Scientist: The starting design is a nanobody against an IS200/IS605 family transposase from Dyadobacter chenwenxiniae.

Target: MADTFSQVHLHFIFTPKFRASLIAPSWEADLHKYITGITKKNAHRMLAINGTADHVHMLIGFQTTQSIAAFMQDVKADSAQWINNNKFCKSRFEWQAGYGVFSYSKSNVDNVIQYILKQKEHHQKVSFIDEYRLILEKFGVDFKEGYIFKSPE

Starting nanobody: QVQLVESGGGSVQAGGSLRLSCAASGRTSSINTMAWFRQAPGKERENVAVIILGGGETYYAESVKGRFTISRDNAKNTVYLQMNSLKPEDTAVYYCAATTAFVFYLSTENVYQYWGQGTQVTVSS

Folding the sequences together gives this model.
Amino acid sequence: MADTFSQVHLHFIFTPKFRASLIAPSWEADLHKYITGITKKNAHRMLAINGTADHVHMLIGFQTTQSIAAFMQDVKADSAQWINNNKFCKSRFEWQAGYGVFSYSKSNVDNVIQYILKQKEHHQKVSFIDEYRLILEKFGVDFKEGYIFKSPE
Amino acid sequence: QVQLVESGGGSVQAGGSLRLSCAASGRTSSINTMAWFRQAPGKERENVAVIILGGGETYYAESVKGRFTISRDNAKNTVYLQMNSLKPEDTAVYYCAATTAFVFYLSTENVYQYWGQGTQVTVSS
């Protein structure tokens, strides 16, 4: 019988639809706790979660038995329903289609966690879209400006 | 911003107990994780305990597990470190630290945004 051994660390980035600044400080912590619960239900290990009003970063020790797409579908669907059931927003809350996901070696995990945990400080100087563009460039991912998370209208 | 003030340090015989306090003031409503670090002479600062505010989930370094307990008092914005069965190797300056993010494990000091001045704990044999 073959055993699977893995060290998979995935950094996820996602935003409200149109990058709207909808995640208020008054319920942001509750949202992060709720997403942590979804992550545990899917048997993954949440290492860190943080964000701002217009996006979420999380680093997850990821189990190889579930697809990334299936996990993110669960996170987005369940948390959006929770947000709407609690009426935290004036209108129906939706997540933007798509998300960033980036893998890191174990040696880089501490640096990624430090980055995630300093999100509010970081975004005093750098917009989310500028930050995300730099990440894509660092990973060598080709992109077109109009296709990375639609801006608010 | 946030200020952290430690107290409760001092000298104690091996096997004894001390309770450290960390009082938080300022814009504390955004703080979601608090921790205790310690630094012995000639060593790097190490994370010994973490508490997630709101949920109360805790994490401990293996060297202190079963002997140290981190806890909080919401009414006073205060986090405690109860240190029992103290050993000479627990001698260090103990620092309180806080951050706005959720941190679900022991991390390096660079993760924490706010720091206290430190309080000396000395355990004699």
């Amino acid at each position: 019988m073959a055993d699977t051994f893995s060290q998979v660390h995935l950094h996820f980035i996602f935003t409200p639809k149109f990058r709207a600044s909808l995640i208020a400080p008054s319920w942001e912590a509750d949202l992060h706790k709720y997403i942590t619960g979804i992550t545990k239900k899917n048997a993954h290990r949440m290492l860190a979660i943080n964000g701002t009003a217009d996006h979420v970063h999380m680093l997850i020790g990821f189990q190889t038995t579930q697809s990334i797409a299936a996990f993110m579908q669960d996170v987005k669907a369940d948390s959006a329903q929770w947000i709407n059931n609690n009426k935290f927003c004036k209108s129906r809350f939706e997540w933007q289609a798509g998300y960033g996901v980036f893998s890191y070696s174990k040696s880089n995990v501490d640096n990624v966690i430090q980055y995630i945990l300093k999100q509010k400080e970081h975004h005093q100087k750098v917009s989310f879209i500028d930050e995300y563009r730099l990440i894509l460039e660092k990973f060598g991912v080709d992109f077109k400006e109009g296709y990375i998370f639609k801006s608010p209208e | 911003q946030v200020q952290l003030v430690e107290s409760g340090g001092g000298s104690v015989q091996a096997g004894g107990s001390l309770r450290l306090s960390c009082a938080a003031s300022g814009r504390t409503s955004s703080i979601n994780t608090m921790a205790w670090f310690r630094q012995a002479p000639g060593k790097e600062r190490e994370n010994v305990a973490v508490i997630i505010l709101g949920g109360g989930e805790t994490y401990y370094a293996e060297s202190v597990k079963g002997r140290f307990t981190i806890s909080r008092d919401n009414a006073k914005n205060t986090v405690y470190l109860q240190m029992n069965s103290l050993k000479p190797e627990d001698t260090a300056v103990y620092y309180c630290a806080a951050t706005t993010a959720f941190v679900f494990y022991l991390s390096t000091e660079n993760v924490y945004q706010y720091w206290g001045q430190g309080t000396q704990v000395t355990v004699s044999s």

How does it sit?

Colleague: Mostly through CDR3. With residues numbered sequentially along each chain, not by an antibody scheme, binder Phe102 and Phe104 form backbone hydrogen bonds with target strand residues Ile49 and Leu47. Other CDR3 side chains rest on the target helix bearing Ile113, Gln114 and Leu117, while binder Glu57 in CDR2 forms a salt bridge with target Lys40. All structures and binding effects here are model predictions, not experimental findings.

Scientist: The first trial is Ala101→Arg in CDR3. What happens?

Colleague: The alanine sits against target Asn50 and Leu117. With arginine, predicted affinity falls sharply, and no reliable pose emerges. A long, charged side chain probably cannot fit between strand and helix. The starting design remains the running best.

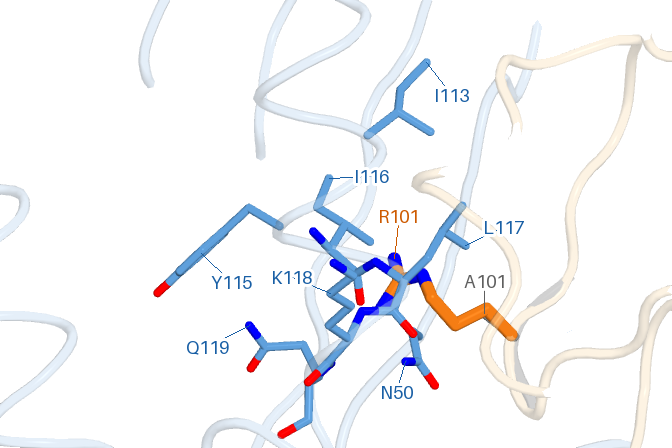
Ala101→Arg laid onto the earlier pose near target Asn50 and Leu117, with the old side chain gray, the new one orange and target residues blue. The close-ups each come from a single predicted structure, whose polar contacts are dashed; the text goes by what most predictions agree on, which may be fewer bonds.

Scientist: What about Asn110→Asp, also in CDR3?

Colleague: The asparagine lies against target Gln114. The substitution is expected to hurt and is dropped. Its pose is uncertain, though the added negative charge may be unwelcome near the target's own Asp110.

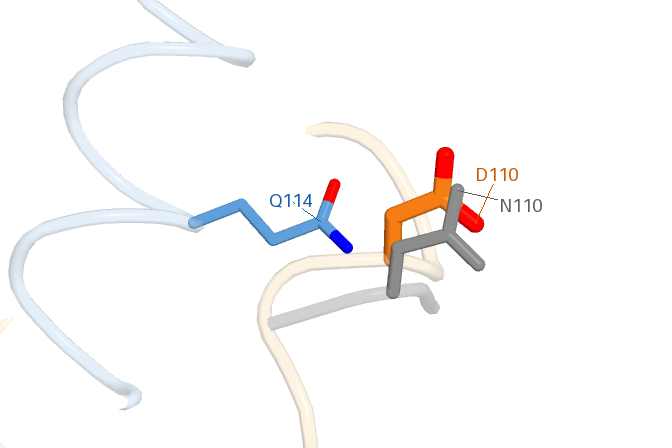
Asn110→Asp beside target Gln114.

Scientist: And its neighbor, Val111→Gly?

Colleague: The valine touches target Ile113 and Leu117. This variant is predicted to bind more tightly and becomes the running best. Glycine only grazes target Leu117 and Lys118, so extra contact cannot explain the gain. Perhaps the loop settles more easily without a branched side chain.

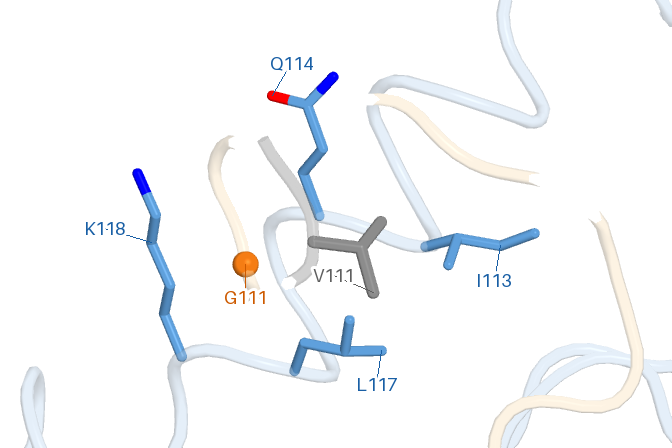
Val111→Gly with target Ile113, Gln114, Leu117 and Lys118.

Scientist: How does Phe102→Ile fare?

Colleague: The ring nestles among target Ala29, His32, Lys33 and Ile49. Isoleucine is predicted to diminish binding greatly, so phenylalanine stays. The variant has no dependable pose, but greasiness alone seems insufficient: this site may need a flat ring's shape and reach.

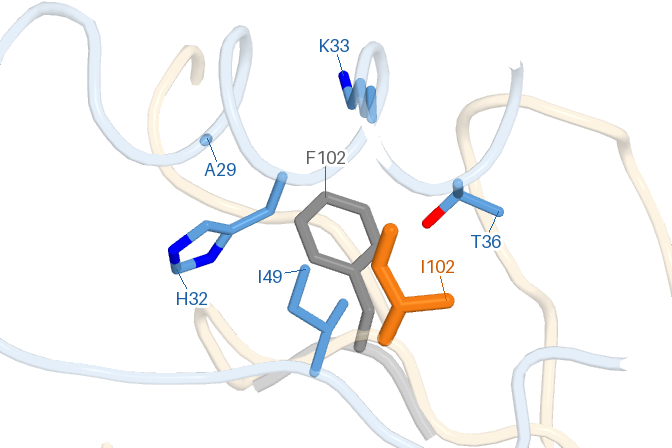
Phe102→Ile among target Ala29, His32, Lys33, Thr36 and Ile49.

Scientist: What does Asn32→Thr + Thr99→Met do?

Colleague: Binder Asn32 in CDR1 brushes target Ala29, and Thr99 in CDR3 brushes target Leu117. Predicted affinity falls, and neither substitution is kept. The new threonine still only skims Ala29, methionine presses on Leu117, and binder Gly111 gains a backbone hydrogen bond to target Gln114. However, binder Thr108 loses its hydrogen bonds and packing with target Asp110, which may outweigh those gains. The substitutions cannot be judged separately.

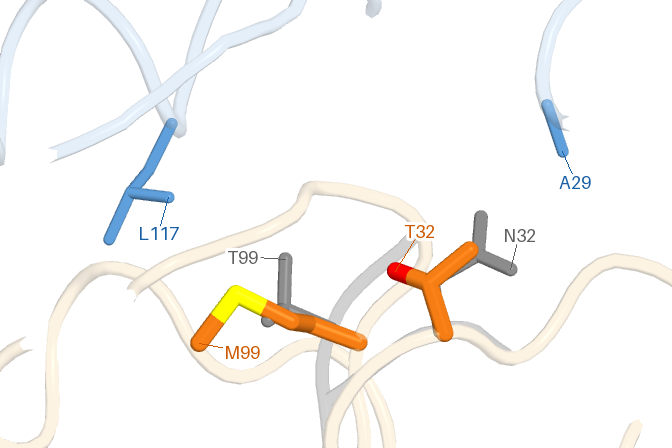
Asn32→Thr + Thr99→Met with target Ala29 and Leu117.

Scientist: What about Tyr112→Arg in CDR3?

Colleague: In the running best, this tyrosine leans on target Leu117. Arginine is expected to reduce affinity severely and is discarded. No trustworthy pose results; a flexible, charged side chain is presumably a poor replacement for a ring against leucine.

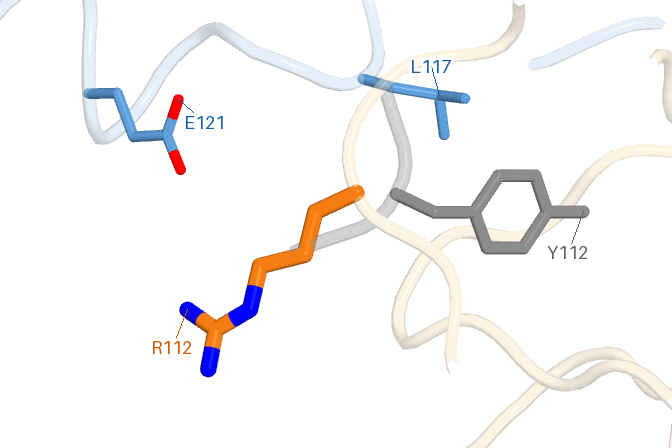
Tyr112→Arg near target Leu117 and Glu121.

Scientist: And Tyr105→Phe, in the same loop?

Colleague: The tyrosine contacts target Val109 and Ile113. The variant is predicted to bind more weakly, leaving the running best unchanged. Phenylalanine rests on target Arg45 instead, so leaving the hydrophobic patch around Ile113 may be the cost.

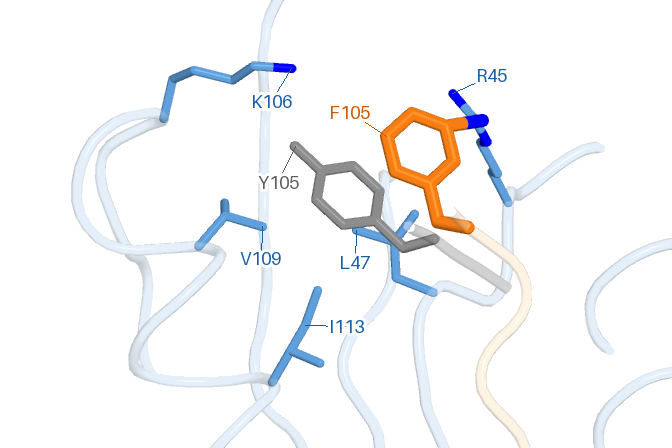
Tyr105→Phe with target Arg45, Leu47, Val109 and Ile113.

Scientist: What happens with Ala101→Gly?

Colleague: The alanine still sits against target Asn50 and Leu117. Removing its methyl group is expected to help, and this becomes the running best. Glycine lightly touches those residues and target Ile49, while binder Gln113 gains a hydrogen bond to the backbone of Leu117. Together with the arginine result, this suggests a tight spot where less bulk lets the loop seat better.

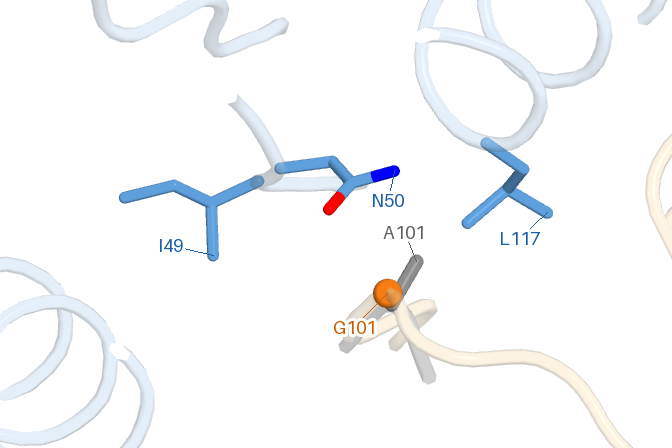
Ala101→Gly beside target Ile49, Asn50 and Leu117.

Scientist: How about Gly111→Val + Gln113→Glu, both in the binder's CDR3?

Colleague: The glycine skims target Gln114, Leu117 and Lys118, and the glutamine makes that bond to Leu117. Predicted affinity falls steeply, so both are rejected. Valine regains contact with target Ile113 and Leu117, but glutamate only brushes Leu117, probably because it cannot donate a hydrogen bond to a backbone carbonyl. Binder Asn110 also gives up packing on target Gln114 and shifts its backbone bond from target Lys118 to Gln114. Either substitution could contribute.

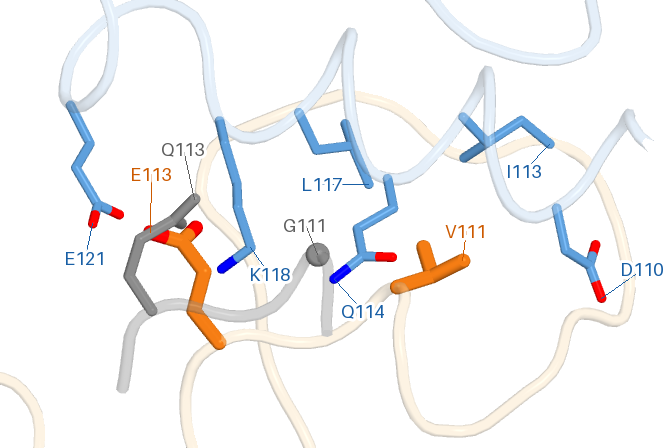
Gly111→Val + Gln113→Glu near target Ile113, Gln114, Leu117 and Lys118.

Scientist: And Gly101→Ala + Phe102→Trp?

Colleague: The glycine grazes target Ile49, Asn50 and Leu117. The phenylalanine fills the site formed by target Ala29, His32, Lys33 and Ile49, and its backbone bonds to Ile49. The pair is predicted to bind far more weakly and is set aside, with no credible pose. Added bulk at adjacent positions may crowd the site, but tryptophan is not tested alone.

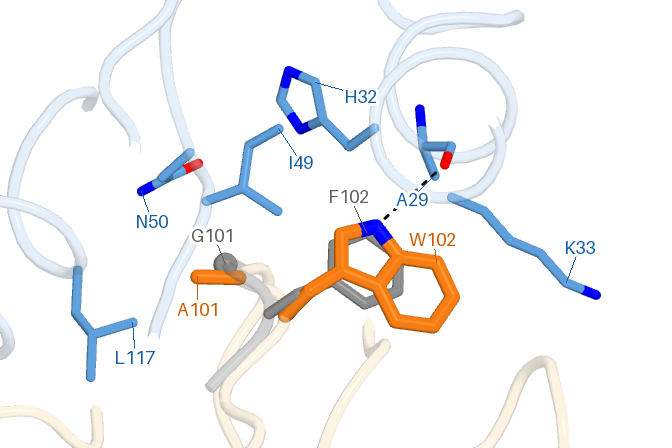
Gly101→Ala + Phe102→Trp with target His32, Lys33, Ile49, Asn50 and Leu117.

Scientist: What does Tyr105→Ile do?

Colleague: The tyrosine still lies on target Val109 and Ile113. Isoleucine is predicted to boost binding and joins the running best. It contacts target Leu47 and Ile113. Unlike phenylalanine, it stays on the hydrophobic patch, which a compact aliphatic side chain seems to suit better than either ring.

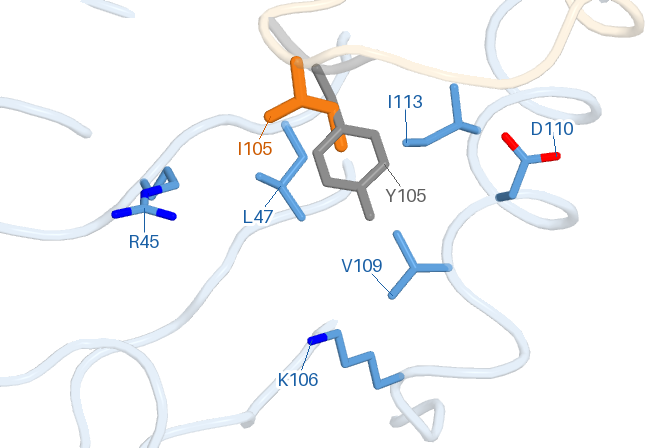
Tyr105→Ile with target Leu47, Val109 and Ile113.

Scientist: What about Thr100→Asn + Thr108→Gly in CDR3?

Colleague: Thr100 makes only glancing contact with target Asn50, Leu117 and Lys120. Thr108 rests on target Asp110 and hydrogen-bonds to it and to target Gln114. The pair is expected to enhance affinity, and both enter the running best. Asn100 hydrogen-bonds to Asn50 and lies against Lys120, while Gly108 keeps the backbone bond to Asp110. Binder Asn110 trades its packing on Gln114 and its backbone bond to target Lys118 for backbone and side-chain bonds to Gln114. Better polar pairing may explain the gain, though neither substitution can be credited alone.

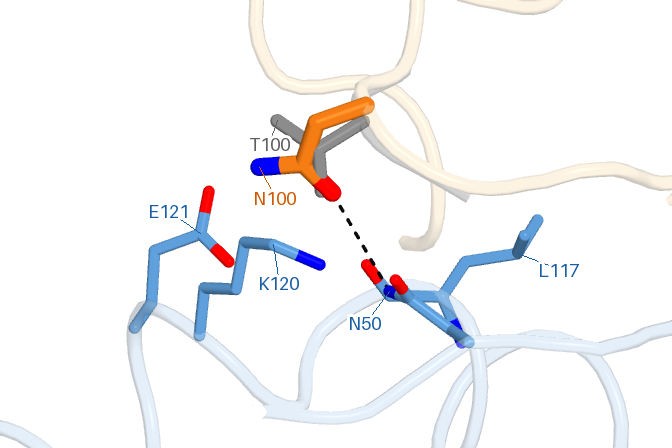
Thr100→Asn near target Asn50, Leu117, Lys120 and Glu121.

Scientist: How does Val103→Asp fare?

Colleague: This CDR3 valine sits on target Ile113 and Leu117. Aspartate is expected to hurt badly, so valine stays. The pose becomes unreliable, plausibly because burying a charge against hydrophobic side chains strips away its water with nothing in return.

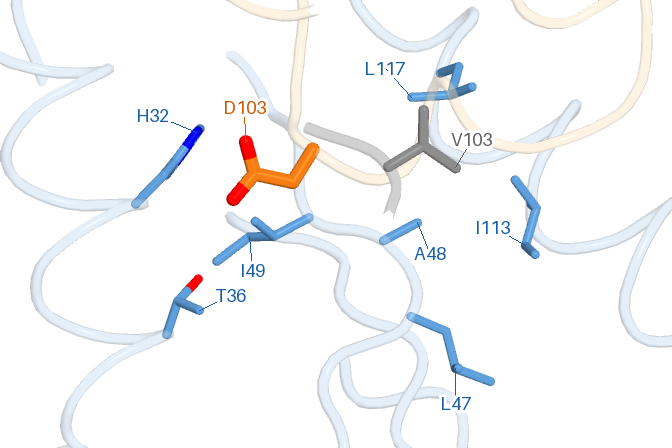
Val103→Asp laid onto the earlier pose near target Leu47, Ile49, Ile113 and Leu117.

Scientist: And next door, Phe104→Asn?

Colleague: The ring covers target Thr36, Met46 and Leu47, and the backbone bonds to Leu47. Predicted affinity falls a long way, and the substitution is not kept. Asparagine preserves that bond and adds one to the backbone of Met46, but the ring's packing disappears. Binder Asn110 also swaps its backbone bond to target Gln114 for packing. A new hydrogen bond apparently cannot repay the lost hydrophobic cover.

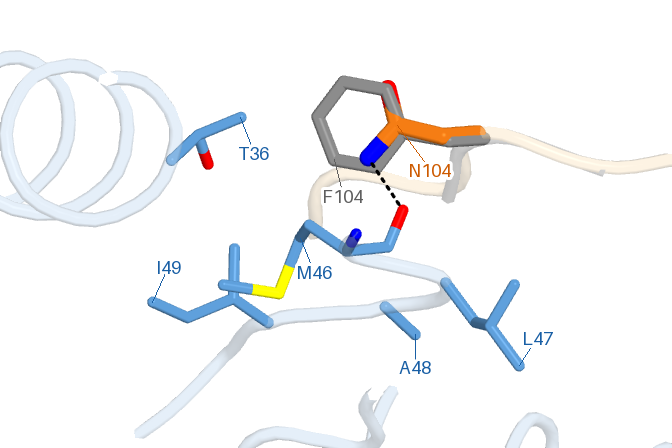
Phe104→Asn with target Thr36, Met46 and Leu47.

Scientist: What happens with Gly101→Glu?

Colleague: The glycine lightly touches target Ile49, Asn50 and Leu117. Glutamate is predicted to diminish binding drastically and is dropped, with no convincing pose. Long side chains of either charge fare poorly here, and glycine outdoes alanine, so space is the likely limit.

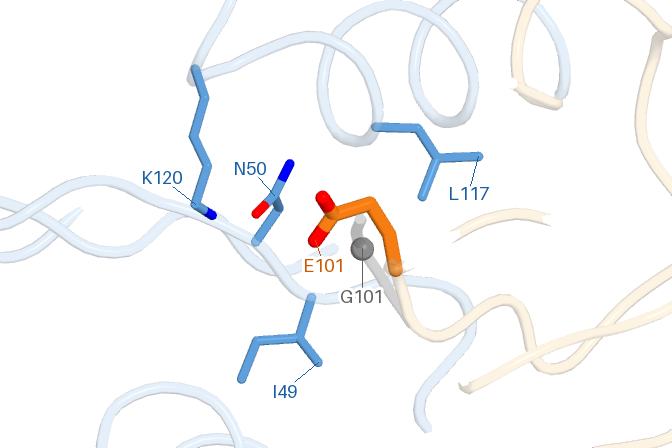
Gly101→Glu near target Ile49, Asn50, Leu117 and Lys120.

Scientist: Which design comes out best overall?

Colleague: The one carrying Thr100→Asn + Ala101→Gly + Tyr105→Ile + Thr108→Gly + Val111→Gly. It is predicted to bind far more tightly than the start, with a confidently modelled interface.

Final nanobody: QVQLVESGGGSVQAGGSLRLSCAASGRTSSINTMAWFRQAPGKERENVAVIILGGGETYYAESVKGRFTISRDNAKNTVYLQMNSLKPEDTAVYYCAATNGFVFILSGENGYQYWGQGTQVTVSS

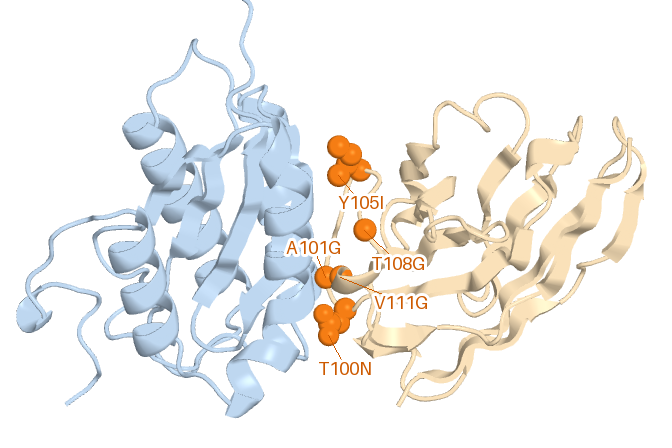
The whole final complex, with the target pale blue, the binder pale orange and side chains that differ from the start as orange spheres.

Scientist: So what does this target want from a binder?

Colleague: The predictions favor a CDR3 that pairs its backbone with target Leu47 and Ile49, with phenylalanine at binder positions 102 and 104 and hydrophobic Val103 between them, facing target Ile113 and Leu117. Nearby, they favor compact isoleucine at binder position 105, retaining Tyr112, and glycine at 101 and 111.

Around that core, they favor neutral hydrogen-bonding partners: binder Asn100 for target Asn50, binder Asn110 for target Gln114, binder Gln113 for the backbone of target Leu117, and the backbone of binder Gly108 for target Asp110. They argue against bulk at binder position 101, giving up either phenylalanine ring, and new charges at binder positions 101, 103, 110 or 112.